# A nanobody against a fimbrial protein

Let's begin with a proline. It sat in a strand of our target, a fimbrial protein from Enterobacterales, and side chains from all three CDR loops of the starting nanobody gathered around it. Every structure and binding effect I describe was a computational prediction, with nothing measured.

The target sequence: MSDDDTQKKIYLSGLRFSSIETLGRSDMQPFKLDIMDCSTMALNKTIKITLNTQNIETHNGINYLKTTGESNVLLALTDSRGKELELNTTIDVSTVTESGKGSVNTLLFGVYAQKPFSTRLKTGGFSSTVTFNLDYQ

The starting nanobody: QVQLVESGGGLVQSGDSLRLSCTASGRTSSIAITGWYRQAPGKRRELVADITSYGNTDYADSVKGRFTISRDNTKDTVYLQMNSLKPEDTAVYYCNAAAWGPPLEYWGKGTQVTVSS

A model of the two together, with the target as the first chain:
């Protein structure tokens, strides 16, 4: 519950709009979320997340985050294996491997920028916000 | 498999500097994010700093401006430069690596940093 107070800013280093134009997307970059001091009752339970946002565009079964700013790139979030995550739906992402005071369970994700499907790519700054909700079963 | 070995801990006085090293061996190409955590007796473990394979860094508020994380890919080593040390920085410092594919996470055994007043 305490990890819902954490805001994580993720910067896409080395983003090249010419590469997005020609290749259709950027390289995937990693980010992580830490779950601190997980309950001993949660050990070995599945960690589930729900990624909540109203600003989505779906194409060929993949949910993309819309962005705000000068650019109109879309963002795809991925799991630790590079598979695009479903948005607004509860998904399994990991298992609690440590519990109790001082424990850390790290969730690794990826993010890449996607060329818009129906409009010209515009360059410039961009941002998007998504809410992560965590549960255990 | 990945193994992480910390070094550079020790006893120093308030205001001193210290540099920690975390050297990775094994399947190091799978490492996506390397970071430093610390835990003092009776306290919760906390993230100090981390660095991604793309060079993006993040810092705990309590160390911003004093600590710097960096990496040397030729040595598979991540450094934590700790300047202007305070007694409240006293802790065991642990190296952590988050990796693509299982296992997803690795820990070092930790190195003690003690800052006397």
């Amino acid at each position: 519950m305490s990890d819902d107070d954490t805001q994580k800013k993720i910067y896409l280093s080395g983003l090249r709009f010419s590469s997005i134009e020609t290749l259709g997307r950027s390289d995937m970059q990693p980010f992580k979320l830490d779950i601190m001091d997980c309950s001993t009752m949660a050990l070995n339970k599945t960690i589930k997340i729900t990624l909540n946002t109203q600003n989505i565009e779906t194409h060929n079964g993949i949910n993309y985050l819309k962005t705000t700013g000068e650019s109109n790139v879309l963002l795809a979030l991925t799991d630790s294996r590079g598979k695009e995550l479903e948005l607004n739906t509860t998904i399994d992402v990991s298992t609690v491997t440590e519990s109790g005071k001082g424990s850390v369970n790290t969730l690794l994700f990826g993010v890449y920028a996607q060329k818009p499907f129906s409009t010209r790519l515009k360059t410039g700054g961009f941002s998007s916000t998504v809410t992560f909700n965590l549960d255990y079963q | 498999q990945v193994q992480l070995v910390e070094s550079g801990g020790g006893l120093v006085q308030s205001g001193d500097s210290l540099r920690l090293s975390c050297t990775a061996s094994g399947r190091t190409s799978s490492i996506a994010i390397t970071g430093w955590y610390r835990q003092a007796p009776g306290k919760r473990r906390e993230l100090v700093a981390d660095i991604t394979s793309y060079g993006n860094t993040d810092y705990a508020d309590s160390v911003k401006g004093r600590f710097t994380i960096s990496r040397d890919n030729t040595k598979d080593t991540v450094y934590l430069q700790m300047n202007s040390l305070k007694p409240e920085d006293t802790a065991v410092y642990y190296c952590n690596a988050a990796a693509w594919g299982p296992p997803l996470e690795y820990w070092g055994k930790g190195t003690q940093v003690t800052v006397s007043s």

With each chain numbered sequentially, rather than by an antibody scheme, that proline was target Pro30. The binder surrounded it with Ala32 and Ile33 from CDR1, Thr52 and Tyr54 from CDR2, and Trp100 from CDR3. Nearby, binder Asp50 formed a salt bridge with target Lys32, and the binder's framework Arg44 formed one with target Asp37. Each mutant was made from the best design so far, which I'll call the working design.

## Around the target's Pro30 and Arg81

Following T52L, in CDR2, the complex was predicted to be less stable. Threonine had rested on target Pro30, and the larger leucine reached Gln29 as well. But binder Tyr54 lost its own contact with that glutamine, and binder Asn56 lost a hydrogen bond to the backbone of target Tyr11. In this setting, the extra bulk may have displaced its neighbors.

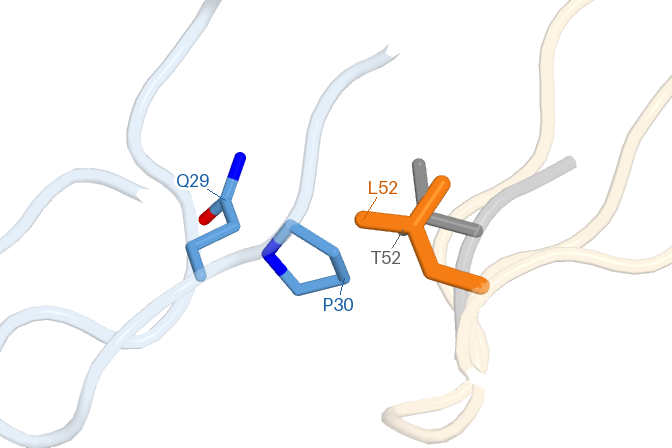
T52L beside target Gln29 and Pro30, with the old side chain gray, the new one orange and the target's residues blue. The close-ups each come from a single predicted structure, whose polar contacts are dashed; the text goes by what most predictions agree on, which may be fewer bonds.

The P102D change, in CDR3, seemed to help predicted binding. Proline had made no lasting contact, whereas aspartate formed a salt bridge with Arg81 in a target loop. Binder Ala98 also settled against target Leu108, and binder Trp100 against target Gln29 and Gly110. The charge pair plausibly helped seat the whole loop. This mutant became the working design.

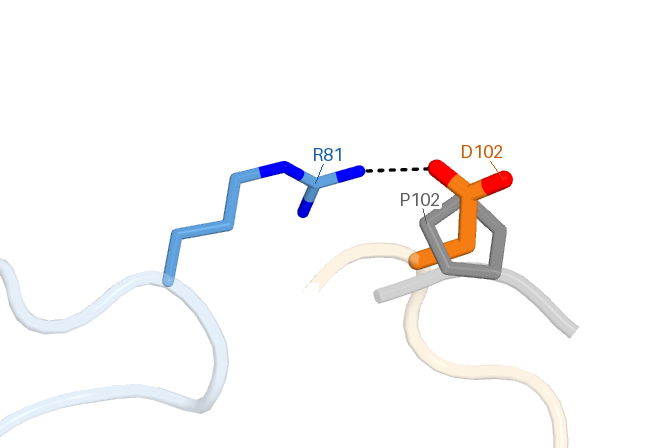
P102D with target Arg81.

With the new working design as the baseline, T52L lowered predicted affinity for the target. Leucine again covered target Gln29 and Pro30, and this time it was binder Trp100 that lost Gln29. Notice that a side chain could add contact while the design as a whole fell back.

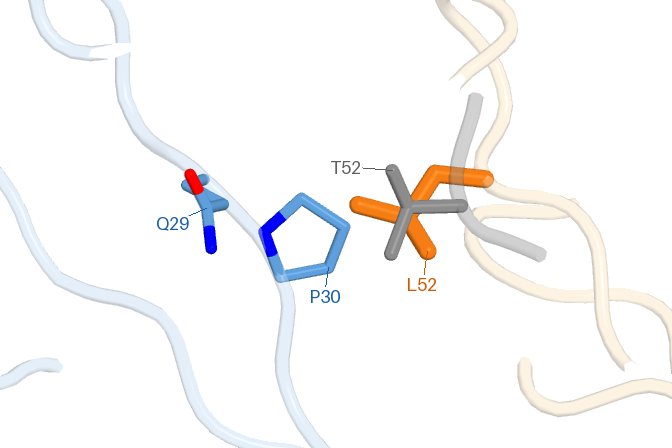
T52L with target Gln29 and Pro30.

## The three CDR loops

Honestly, the I33G+G101Y mutant looked like a big step backward in the predictions, and it could not be placed reliably on the target. Binder Ile33 had lain against target Pro30, Phe31, Lys32 and Leu108, while binder Gly101 had made a backbone hydrogen bond with target Ser80. Stripping a hydrophobic side chain from CDR1 or crowding that close approach in CDR3 could each have been responsible.

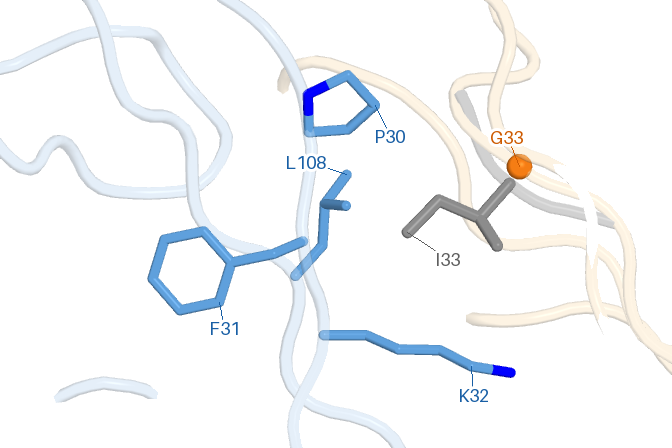
I33G, laid onto the earlier design's pose, with target Pro30, Phe31, Lys32 and Leu108.

For the T52I variant, modeled binding probably deteriorated. Like leucine, isoleucine extended the contact from target Pro30 to Gln29. Binder Tyr54, however, came away from both and lost its hydrogen bond to the backbone of target Met28. That again suggested competition for room.

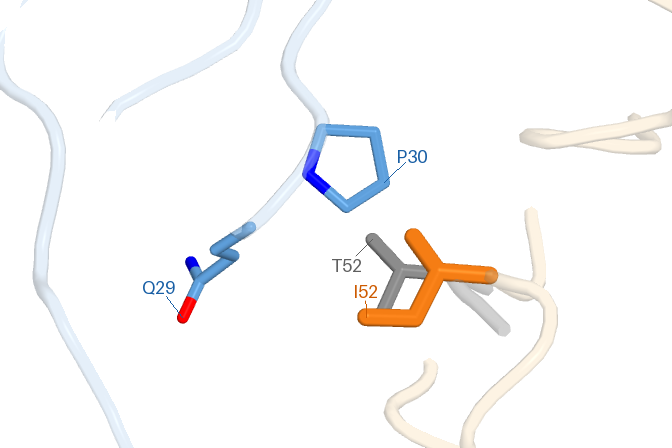
T52I with target Gln29 and Pro30.

Following S53D, in CDR2, the computed complex was about equally stable. Serine and aspartate both merely grazed target Pro30, so the new charge had no evident partner. Binder Pro103 picked up a backbone hydrogen bond to target Ser94, to no clear benefit, and the mutation was not kept.

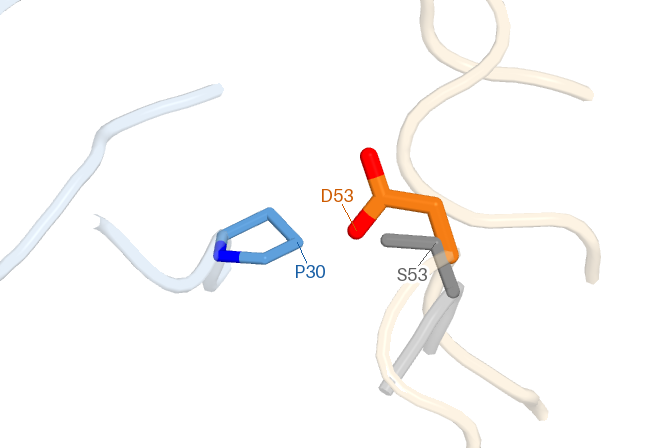
S53D with target Pro30.

The N56D+G101V change seemed to hurt predicted binding badly. In CDR2, aspartate kept asparagine's hydrogen bond to target Ser13 and leaned on target Tyr11, but lost the bond to Gln29. In CDR3, valine gave up glycine's backbone bonding with target Ser80, and neighboring Trp100 lost target Gln29 and Gly110. A branched residue may not have suited a loop shape that glycine allowed, though the two mutations were never separated.

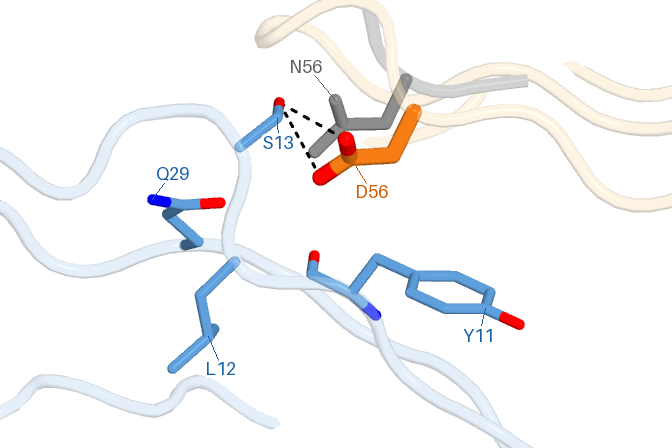
N56D with target Tyr11, Leu12, Ser13 and Gln29.

Against the working design, S29F kept predicted affinity near baseline. Neither serine nor phenylalanine at this CDR1 position held any steady contact, so the aromatic ring apparently had nothing to bury itself against. Serine stayed.

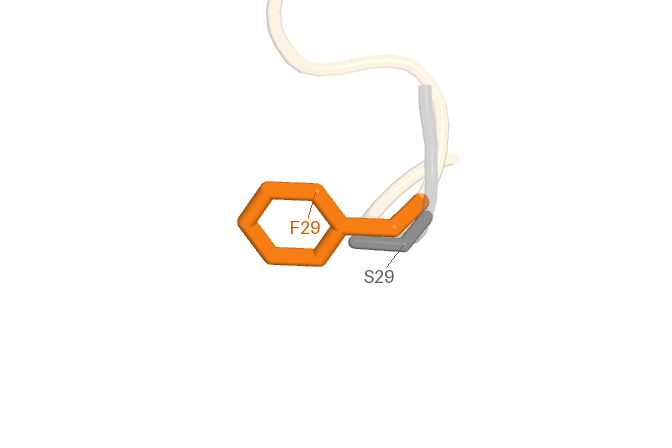
S29F, with no target residue near enough to draw.

## The strand carrying the target's Lys32, and its surroundings

Frankly, the I33P+D50E mutant looked like a major setback, with no dependable binding arrangement predicted. Both original binder residues had touched target Lys32, Ile33 through packing and Asp50, in CDR2, through a salt bridge as well. Proline could have distorted the backbone, and the longer glutamate could have misplaced the charge, but there were no trustworthy new contacts to decide between them.

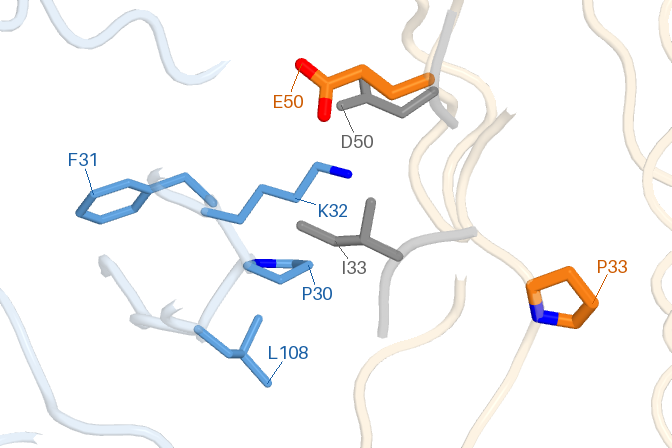
I33P+D50E, laid onto the earlier design's pose, with target Pro30, Phe31, Lys32 and Leu108.

For the I33S variant, binding was expected to deteriorate. Where isoleucine had spanned target Pro30, Phe31, Lys32 and Leu108, serine only brushed Lys32. New hydrogen bonds elsewhere, including one from binder Asn96 to that lysine, did not compensate. Because position 33 changed alone, this was the clearest sign that its hydrophobic bulk mattered.

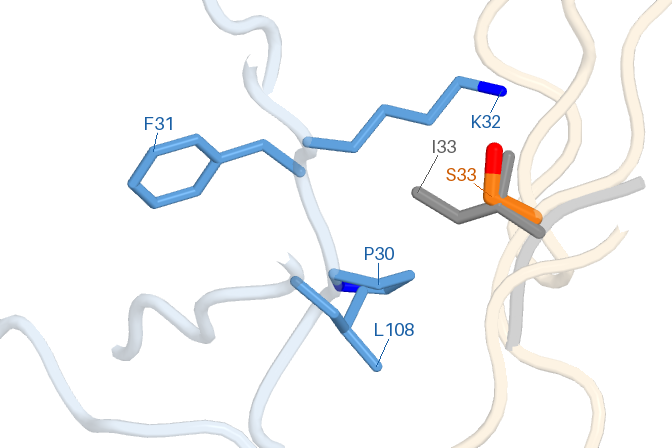
I33S with target Pro30, Phe31, Lys32 and Leu108.

Following A99S, in CDR3, the modeled complex was about as stable as before. Alanine had skimmed target Leu108, and serine skimmed both that residue and target Ser80. Its hydroxyl found no hydrogen bond across the interface, and the working design did not change.

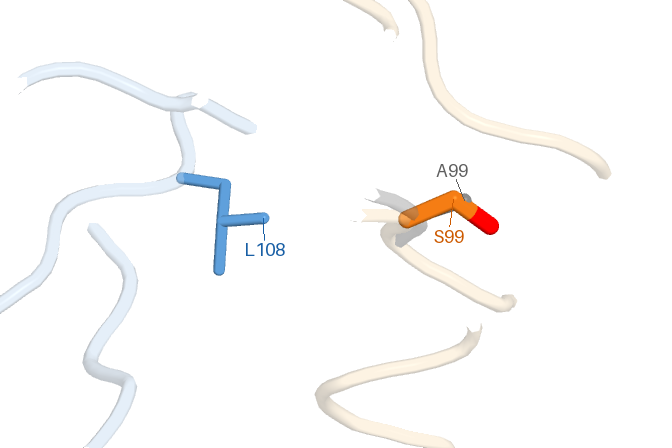
A99S with target Leu108.

The I33L+S53T change seemed to hurt a great deal in the predictions. Leucine retained target Pro30 and Lys32 but missed Phe31 and Leu108, while threonine lost serine's faint touch on Pro30. Binder Tyr37 also came off target Val104. Since position 53 had tolerated aspartate, I suspected leucine's different branching, though this pair could not prove it.

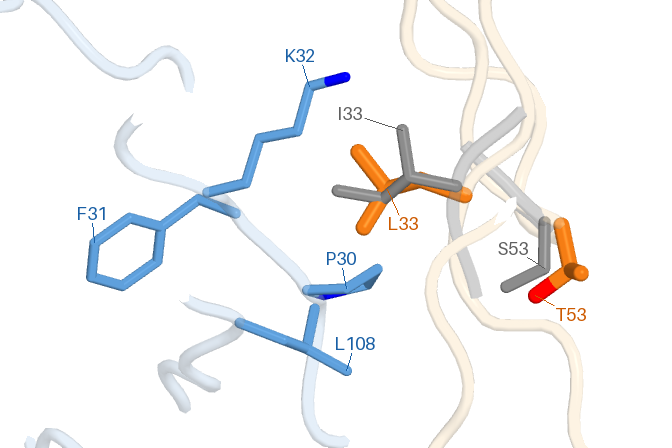
I33L+S53T with target Pro30, Phe31, Lys32 and Leu108.

## The CDR2 and CDR3 flanks

With the working design as the baseline, Y54G+D102P lowered computed affinity. Tyrosine had stretched along target Asp27 through Pro30 and hydrogen-bonded to the Met28 backbone, and glycine replaced none of that. Restoring proline removed the salt bridge to target Arg81. That reversal undid an earlier gain, so the tyrosine's own share of the loss remained unknown.

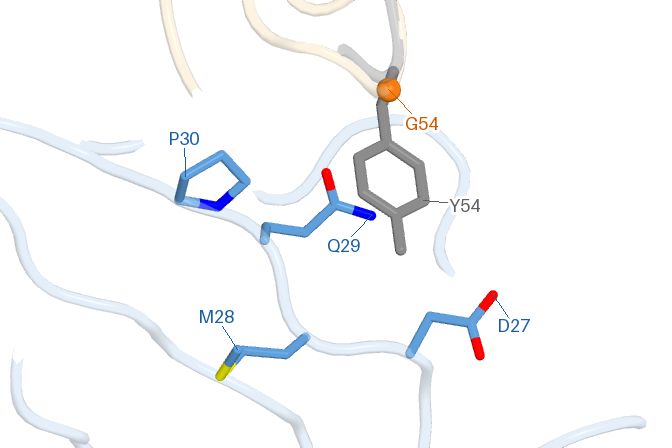
Y54G with target Asp27, Met28, Gln29 and Pro30.

Honestly, the T52L+E105G mutant looked like an improvement in predicted binding, and it became the working design. Leucine once more added target Gln29 to the Pro30 contact. In CDR3, glutamate had packed against and hydrogen-bonded to target Thr106, whereas glycine bonded to it backbone to backbone. Binder Pro103 gained a similar bond with target Leu108 and rested on Ser94, although some packing was lost elsewhere, including binder Ile33 on target Leu108.

Remember that T52L alone had hurt on this same background. The gain therefore depended on E105G, by itself or in cooperation with the leucine. My reading was that removing the side chain let CDR3 lie closer along the target strand.

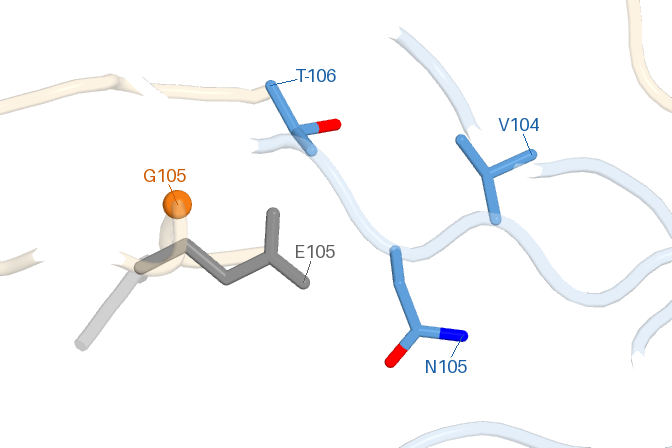
E105G with target Val104, Asn105 and Thr106.

For the N56K variant, modeled binding probably persisted unchanged. Asparagine's hydrogen bond to target Ser13 gave way to glancing contacts between lysine and target Tyr11 and Ser13, while binder Tyr54 regained target Gln29. That bond at the CDR2 edge was apparently worth little, or easily offset. Asparagine stayed.

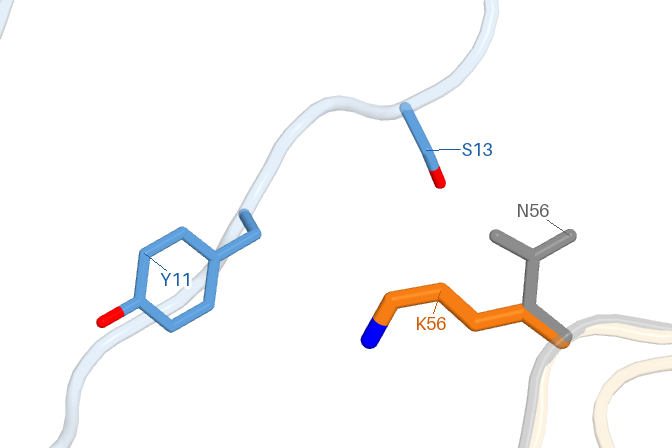
N56K with target Tyr11 and Ser13.

## The partners of the target's Lys32

Following I33V+D50G, the complex was predicted to be less stable. Valine, a carbon shorter than isoleucine, held target Pro30 and Lys32 but no longer reached Phe31. Glycine abolished the salt bridge to Lys32, and new packing from binder Ala98 on that lysine did not rescue the mutant. Either loss could have explained the result.

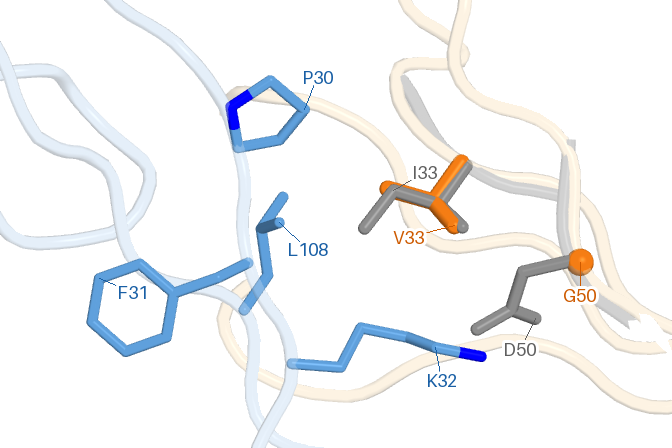
I33V+D50G with target Pro30, Phe31, Lys32 and Leu108.

## The whole interface

The best design overall carried T52L+P102D+E105G. It was predicted to bind far better than the starting nanobody, and its interface was modeled with confidence.

Its sequence: QVQLVESGGGLVQSGDSLRLSCTASGRTSSIAITGWYRQAPGKRRELVADILSYGNTDYADSVKGRFTISRDNTKDTVYLQMNSLKPEDTAVYYCNAAAWGDPLGYWGKGTQVTVSS

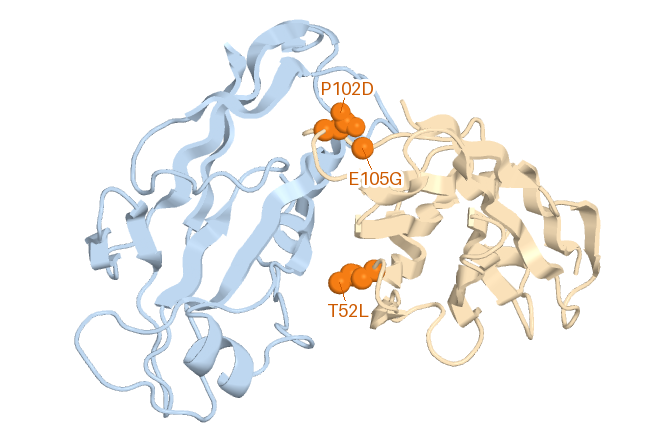
The final complex, with the target pale blue, the binder pale orange and the side chains that differ from the start as orange spheres.

So what did this target want? At the center, the predictions favored isoleucine at binder position 33, against target Pro30, Phe31 and Lys32. Every mutant that replaced it fared worse, although only serine was tried alone. Binder Asp50 supplied a negative charge for the lysine. The binder's large aromatic Trp100 covered the patch around target Pro30 and Leu108, and its framework Tyr37, Arg44, Arg45 and Trp107 engaged the region around target Asp34, Asp37 and Val104. Neither Trp100 nor those framework residues were mutated, so the case for them rested on contacts alone.

In CDR3, the predictions favored a close backbone approach, with binder Gly101 against target Ser80 and binder Gly105 against target Thr106. They also preferred aspartate to proline at binder position 102, although in the final complex its steady contact was a backbone hydrogen bond to target Ser80 rather than the Arg81 salt bridge.

Single mutations at binder positions 29, 53, 56 and 99 made little difference. The predictions argued against shrinking or reshaping binder Ile33, and against a larger hydrophobic residue at 52 unless E105G came with it. More tentatively, since the evidence came from paired mutations, they favored keeping binder Asp50 and avoiding bulk at Gly101.